User: The target is glycine hydroxymethyltransferase from a protostome, possibly just one domain of it: MFLFPGPHNHTIAAIAVALKQCLTNEFVEYSRQVIKNAKALSDRLIHHGYAIATGGTDNHLCLVDLRPKGLEGSRIETVLDLAHIACNKNTCPGDVSAFRPGGIRLGTPALTSRGFKEEDFVQVADFIHEGIEIFNKHKSNAGKTIKEFKEFVEKDQAFKDEIRGLGERVEKFTDKFDIPGNDEI

The starting design is a 65-residue minibinder: MRRRRIPFGEADTPEVRELEKVVREVGRENGAPESKINVMAALVRAFLADEGPDYLIRILLKLAS

Here is the predicted structure of the unmutated complex.
């Protein structure tokens, strides 16, 4: 393997050393919890009526297909972000264009590293569902273009009040999982 | 601090892709199963979106202990 000098070479080497140390029984337990949490998240979203696009070969993530509900991944990504739920828009099988991704991708490793368990991911699924239902309630006002949607998000007061209320509940819920000291800088 | 956020976001930059190659190489050299390698790659992508490499190292060392 050829290593070329560049910025952050020492950082990459430090990460590689830390990765080698993660080959322990504790990391095996973490990896299993990640998979259990992805299952809990997926099962709860299925309970709420969402189509899950992947058949489980990617056991650490949940790809939600929003197309059966007439929704689009970019808009839902923006809506959930306003409620303090960061996610990624993602194309689904059969999408012809990355400009209109059909879904969102929800990976569980980061939250699991913060101590989230299956029951916590059930609550996360419920928050995601509520955020989408808030948008559904107001989506006739959201327009068809990127510009119209941005204006809706900025100016529709009823939507803003509801999504802000959800965001406050999300913040309160996640507050108990913070790692002390590292988040204040 | 992510302001009490649920962080499903993942980075996809050239630096992150290069680091993902390192994750997969280290995993193969140590005989790790594909599912474990995929989890590690996802963790790297998630933390580099929001926290940065120093915090990632601290989390990895915590998980290794």
């Amino acid at each position: 393997m050829f290593l070329f000098p560049g910025p952050h070479n020492h950082t990459i080497a430090a990460i590689a050393v830390a990765l080698k140390q993660c080959l322990t029984n504790e990391f095996v337990e973490y990896s299993r919890q990640v998979i259990k949490n992805a299952k809990a998240l997926s099962d709860r979203l299925i309970h709420h009526g969402y189509a899950i696009a992947t058949g489980g070969t990617d056991n650490h993530l949940c790809l939600v297909d929003l197309r059966p509900k007439g929704l689009e991944g970019s808009r839902i990504e923006t809506v959930l972000d306003l409620a303090h739920i960061a996610c990624n828009k993602n194309t689904c099988p059969g999408d012809v264009s990355a400009f209109r991704p059909g879904g969102i991708r929800l990976g569980t490793p980061a939250l699991t590293s913060r101590g989230f368990k299956e029951e916590d991911f059930v609550q996360v699924a419920d928050f995601i569902h509520e955020g989408i239902e808030i948008f559904n309630k107001h989506k006739s006002n959201a327009g068809k273009t990127i510009k119209e949607f941005k204006e809706f998000v900025e100016k529709d007061q009823a939507f803003k009040d509801e999504i802000r209320g959800l965001g406050e509940r999300v913040e309160k819920f996640t507050d108990k999982f913070d790692i002390p000291g590292n988040d204040e800088i | 601090m992510r302001r009490r956020r649920i962080p499903f976001g993942e980075a996809d930059t050239p630096e992150v892709r290069e680091l993902e190659k390192v994750v997969r190489e280290v995993g193969r050299e140590n005989g790790a199963p594909e599912s474990k390698i995929n989890v590690m790659a996802a963790l790297v992508r998630a933390f580099l979106a929001d926290e940065g490499p120093d915090y990632l190292i601290r989390i990895l060392l915590k998980l290794a202990s």

What is the site like?

Model: It includes a helical stretch of the target from Thr11 to Val34, a loop from His84 to Cys87, strand residues Arg105 to Gly107, and further helices bearing Ala110, Ser113, Val124 and Thr174. The starting binder has no reliable pose on the target. All structures here are modelled, so every binding effect is a prediction rather than a measurement.

User: Is Leu60Phe, in the binder's third helix, a gain or a loss for binding?

Model: Seemingly neither, by the prediction. The swap offers a larger, aromatic side chain, but the binder finds no convincing pose with either residue, so there are no contacts to compare. The starting design stays.

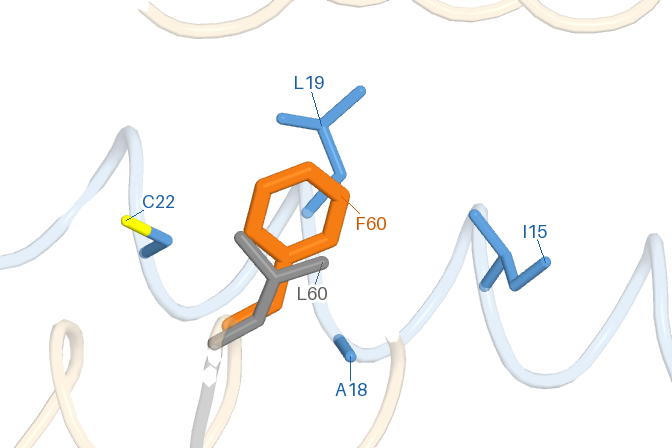
Leu60Phe near target Ile15, Ala18, Leu19 and Cys22, with the old side chain gray, the new one orange and target residues blue. In every panel, a dashed line is a polar contact in that particular model; some don't hold up in repeat predictions, and the text doesn't count them.

User: After Ala64Asn, near the end of that helix, does binding go down?

Model: No, it is predicted to stay level. Asparagine adds a polar amide, but the binder's placement remains uncertain, and the swap is dropped.

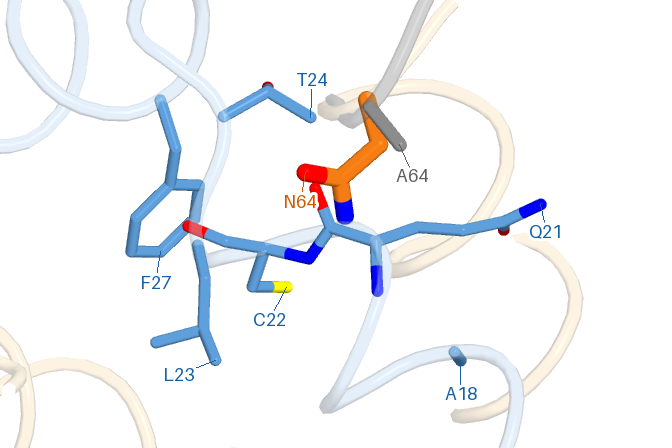
Ala64Asn near target Gln21, Cys22, Leu23 and Thr24.

User: Does the mutant with Phe8Leu, in the opening loop, and Ile59Thr, in the third helix, lose or gain affinity?

Model: It gains a great deal of predicted affinity, and the binder now has a defined pose. Its Leu8 rests against target Leu106 and Val124 and makes backbone-to-backbone hydrogen bonds with target Ala86 and Gly107. Binder Thr59 only grazes target Ser113. Leucine may suit this hydrophobic spot while letting the backbones pair, though the swaps come together and neither can take the credit here. Both carry forward in the best design so far.

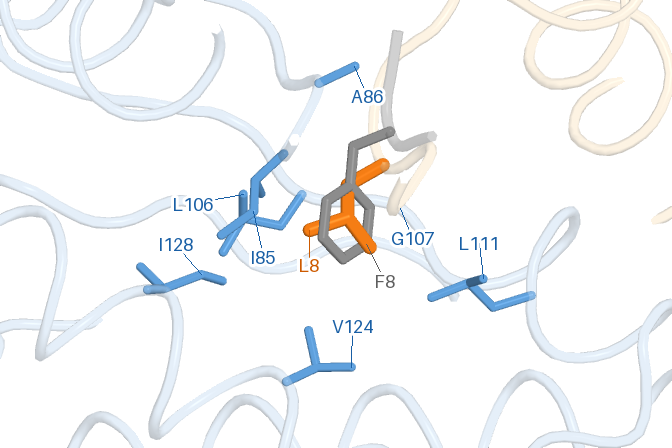
Phe8Leu among target Ala86, Leu106, Gly107 and Val124.

User: After Leu19Ile, in the first helix, how well does the binder bind?

Model: Probably about as well as before, in the model. Both side chains lean on target Ile15, and they match in size and hydrophobicity, so moving the branch point appears to matter little. The binder keeps Leu19.

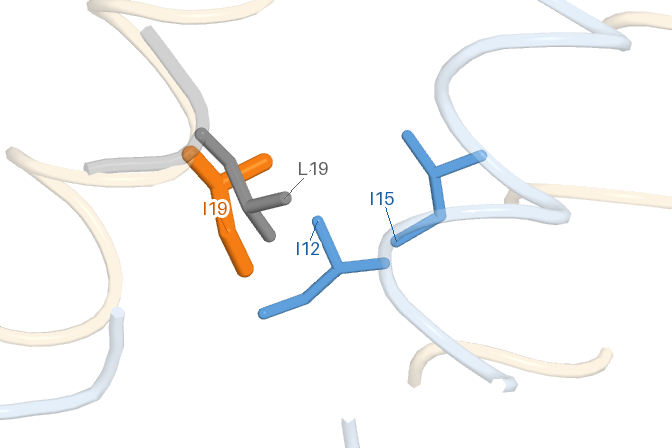
Leu19Ile beside target Ile12 and Ile15.

User: Quick check on Leu56Phe, in the third helix: gain, loss or wash?

Model: A predicted loss. Binder Leu56 also sits against target Ile15, whereas phenylalanine finds no lasting contact. The rigid ring probably cannot settle where the smaller, flexible leucine does, so Leu56 stays.

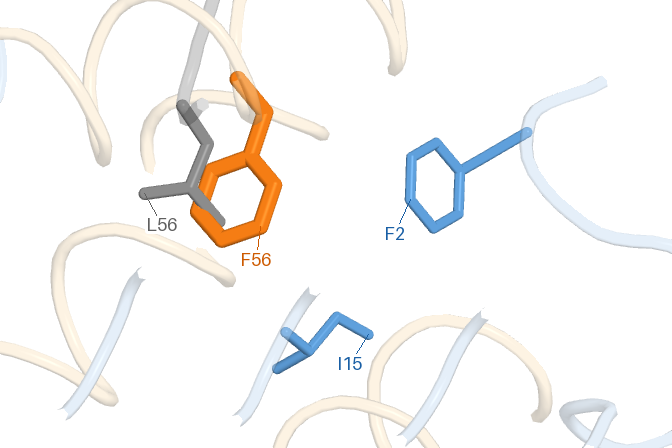
Leu56Phe near target Phe2 and Ile15.

User: Is Leu8Phe together with Thr59Val a gain or a loss?

Model: Seemingly a loss, as computed. Binder Val59 brushes target Ser113 just as threonine does. Phe8 reaches further than leucine, adding target Leu41, Ile85, Cys87, Leu111 and Phe121, but the backbone hydrogen bond to target Gly107 disappears.

Nearby, binder Ile6 trades target Phe127 for Leu111, and binder Pro7 leaves target Ala110. Further off, binder Val39 loses target Ser31. The ring may be pushing the loop out of position, although two swaps are involved. Neither is kept.

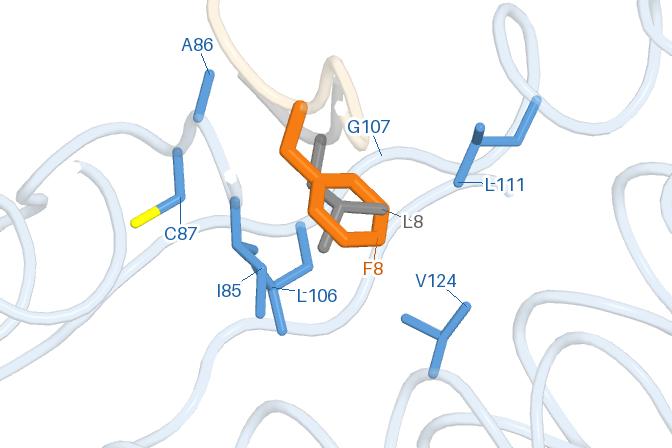
Leu8Phe, from the mutant with Thr59Val, among target Ile85, Ala86, Gly107 and Leu111.

User: With Leu8Phe and Leu19Ile instead, does binding go down?

Model: Yes, predicted binding goes down. Binder Ile19 still meets target Ile15, while Phe8 again spreads its packing and gives up the bond to target Gly107. Binder Ile6 and Pro7 again lose target Phe127 and Ala110, and binder Val26 loses target Leu23.

Since Leu19Ile alone is neutral, Phe8 is the likely cause. Touching more of the target apparently does not make up for a poorer loop fit. The best design so far is unchanged.

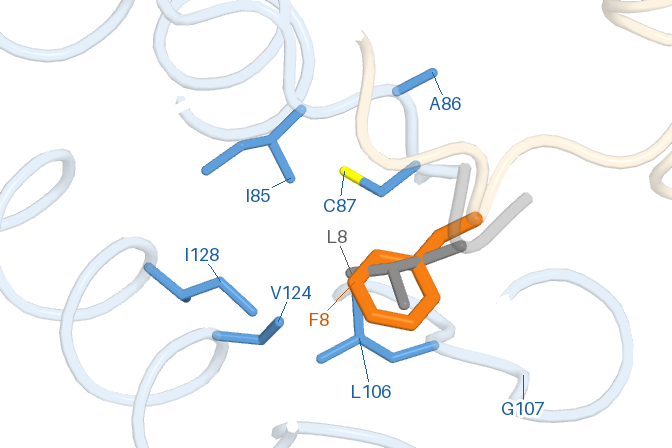
Leu8Phe, from the mutant with Leu19Ile, among target Ala86, Cys87, Leu106 and Gly107.

User: Does Val22Ala with Val26Ala, both in the first helix, lose or gain affinity?

Model: Neither gain nor loss is predicted. Binder position 22 lets go of target Ala16, and position 26 goes from packing against target Lys20 and Leu23 to skimming Leu19. Binder Met40, Leu43 and Pro53 also lose contact with target Leu23, Pro109 and Thr11, respectively, while binder Leu63 gains a backbone hydrogen bond with target Thr24. That bond may compensate, or the lost packing may be worth little. The valines stay.

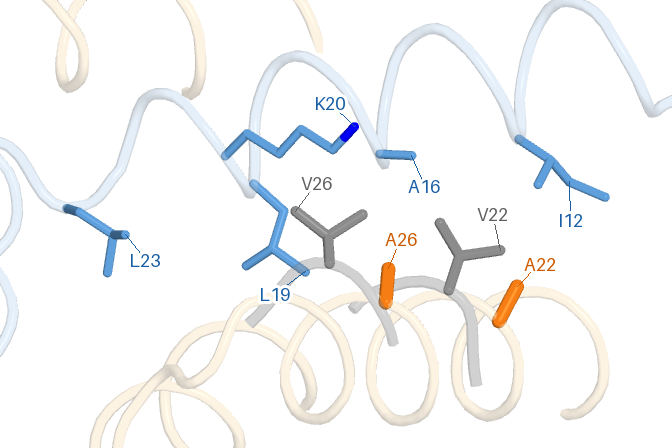
Val22Ala and Val26Ala facing target Ala16, Leu19, Lys20 and Leu23.

User: After Lys36Gln, in the second helix, how well does it bind?

Model: Probably better than before, according to the model. Binder Lys36 lies against target Leu23 and Phe27, and glutamine keeps only Phe27. Binder Asn30 picks up target Leu23 as binder Val26 releases it, and binder Met40 loses target Cys22.

A neutral amide may be easier than a charge to place beside these hydrophobic residues, but the contacts alone don't explain the gain. Gln36 joins the best design so far.

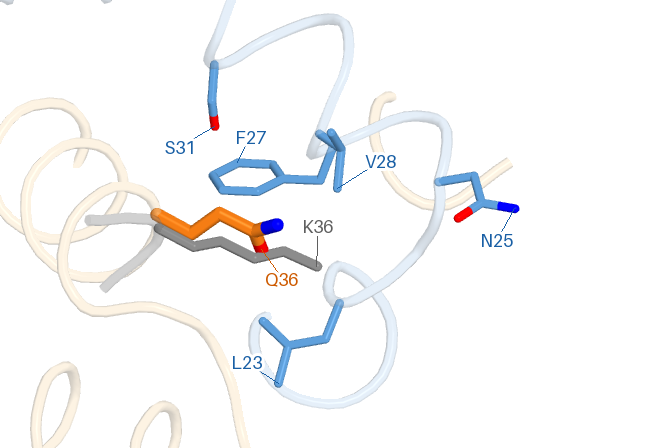
Lys36Gln near target Leu23, Phe27 and Val28.

User: Phe47Thr, further along that helix: gain, loss or wash?

Model: A large predicted gain. Binder Phe47 presses on target Ala110 and Ser113, while threonine has no persistent target contact. Binder Leu63 now reaches target Ser113, and binder Met40 regains target Cys22, though binder Leu19 and Ala64 lose target Ile12 and Cys22, respectively.

One reading is that the ring gets in the way, and a small side chain lets the helices seat better. Thr47 carries forward.

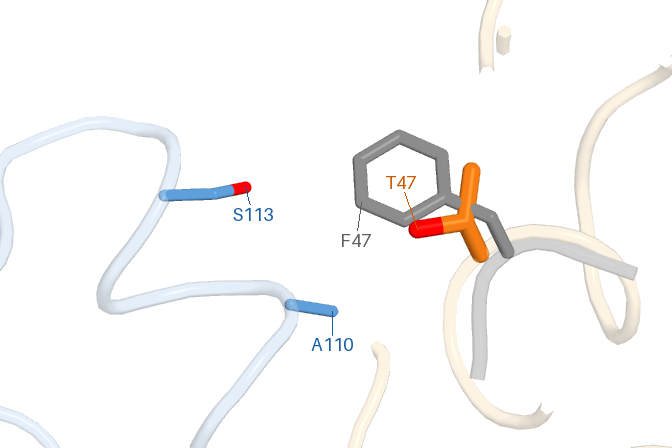
Phe47Thr beside target Ala110 and Ser113.

User: Is Ile6Tyr, in the opening loop, a gain or a loss?

Model: Seemingly a heavy loss in predicted binding. Binder Ile6 nestles among target Ile85, Val124, Phe127, Val170 and Thr174, and its backbone hydrogen-bonds to those of target His84 and Ala86. With tyrosine, the binder no longer has a trustworthy pose. A long ring tipped with a hydroxyl is probably too bulky and polar for this mostly hydrophobic pocket. Ile6 stays.

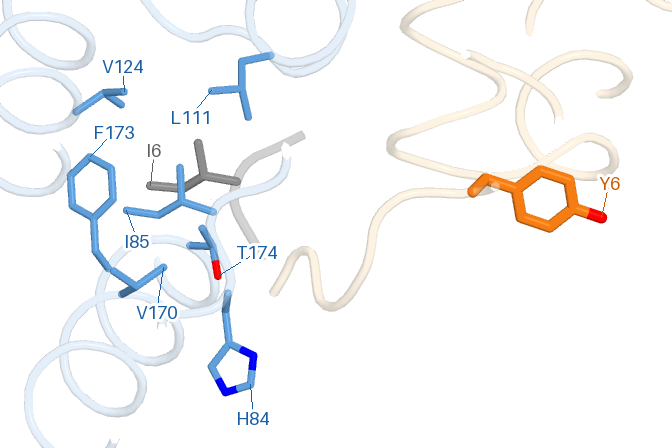
Ile6Tyr laid onto the earlier design's pose, among target Ile85, Val124, Val170 and Thr174.

User: After Arg3Lys and Gly9Ala, in the same loop, does binding go down?

Model: No, it holds level in the prediction. Binder Arg3 makes backbone hydrogen bonds with target Arg114 and Thr174, which the lysine mutant lacks. Binder Ala9 preserves glycine's backbone bond to target Ala86 and adds packing against Ala86 and Cys87. The effects may cancel, or both may be small. Neither swap is adopted.

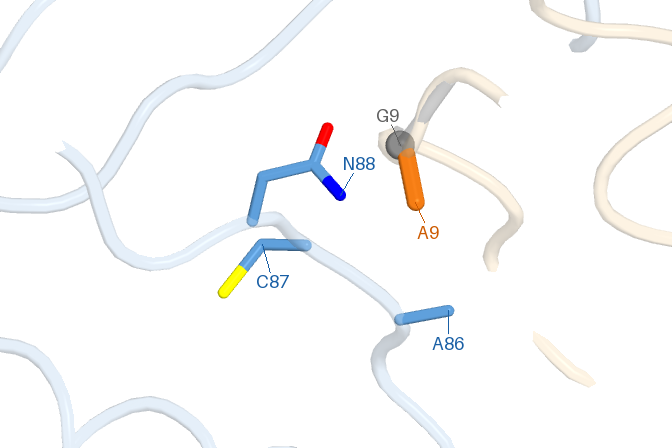
Gly9Ala beside target Ala86, Cys87 and Asn88.

User: Does Lys62Arg, in the third helix, lose or gain affinity?

Model: The computed affinity hardly moves. Either positive side chain donates a hydrogen bond to the backbone of target Ser113, so they seem interchangeable. Binder Leu19 regains target Ile12 without evident benefit, and Lys62 stays.

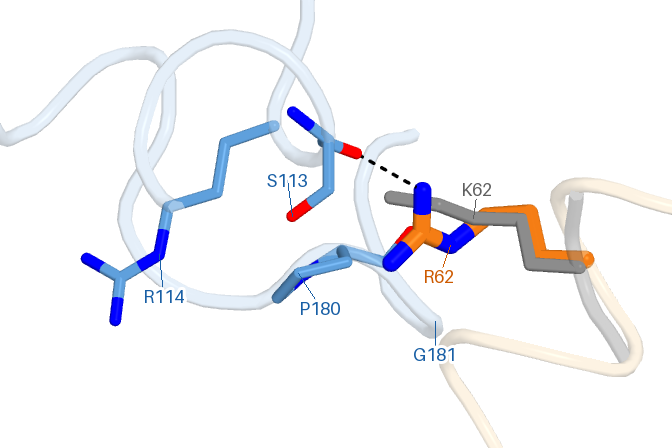
Lys62Arg near target Ser113 and Arg114.

User: After Glu15Tyr, how well does the binder bind?

Model: It is expected to bind about as well as before. Binder Glu15, in the first helix, scarcely reaches target Phe4. Tyrosine lies against target His8 and Ile12, and binder Leu19 also meets Ile12. This added packing may be too peripheral to matter, and the swap is not kept.

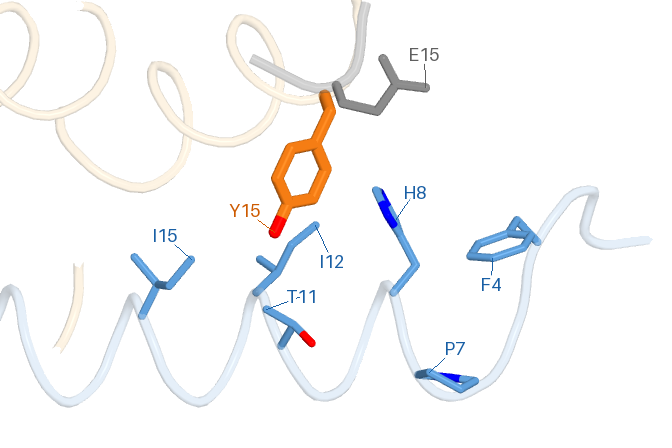
Glu15Tyr near target Phe4, His8 and Ile12.

User: And Glu15Ala: gain, loss or wash?

Model: A predicted wash. Alanine drops the faint contact with target Phe4 and makes no other. Charged, aromatic and small residues fare alike at binder position 15, suggesting it contributes little. Glu15 stays.

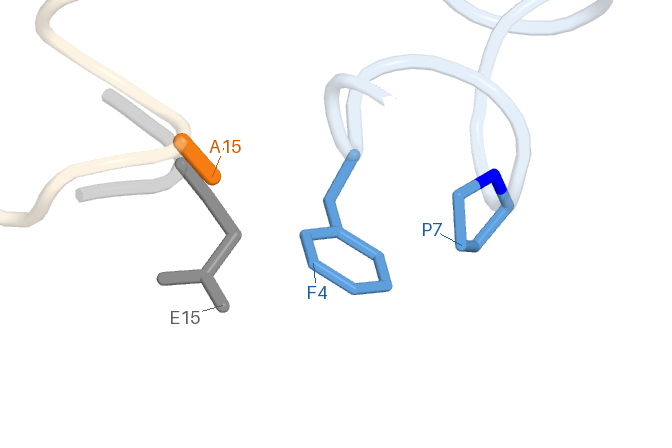
Glu15Ala near target Phe4 and Pro7.

User: Which design is best overall?

Model: The one carrying Phe8Leu, Lys36Gln, Phe47Thr and Ile59Thr, with a confidently modelled interface and far better predicted binding than the start: MRRRRIPLGEADTPEVRELEKVVREVGRENGAPESQINVMAALVRATLADEGPDYLIRTLLKLAS

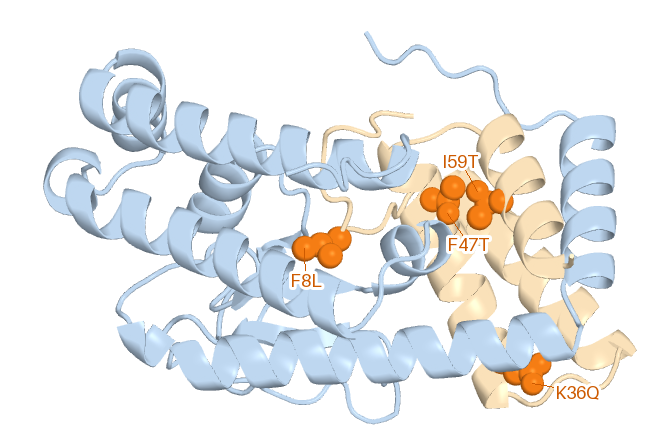
The final complex, with the target pale blue, the binder pale orange and the side chains that differ from the start as orange spheres.

User: What does this target want from a binder?

Model: The predictions favor a loop that pairs its backbone with target His84, Ala86 and Gly107, anchored by branched aliphatic side chains, Ile6 and Leu8. Beside these, binder Arg4 forms salt bridges with target Glu171 and Asp175, binder Arg5 with target Asp81, and binder Glu10 with target Arg105, though no swap tests those charges.

The binder's helices supply mostly hydrophobic packing. Its Leu19 and Leu56 cover target Ile15, its Met40 and Leu60 meet target Leu19, and its Leu63 reaches target Phe27, Tyr30 and Ser113. Neutral glutamine is favored over lysine at binder position 36, and small threonine over phenylalanine at 47. Position 62 takes lysine or arginine, 19 takes leucine or isoleucine, and 15 is permissive.

Above all, the predictions favor avoiding the aromatic rings tried at binder positions 6, 8, 47 and 56. Smaller side chains fare better at each, even at 8 and 47, where the ring touches more of the target.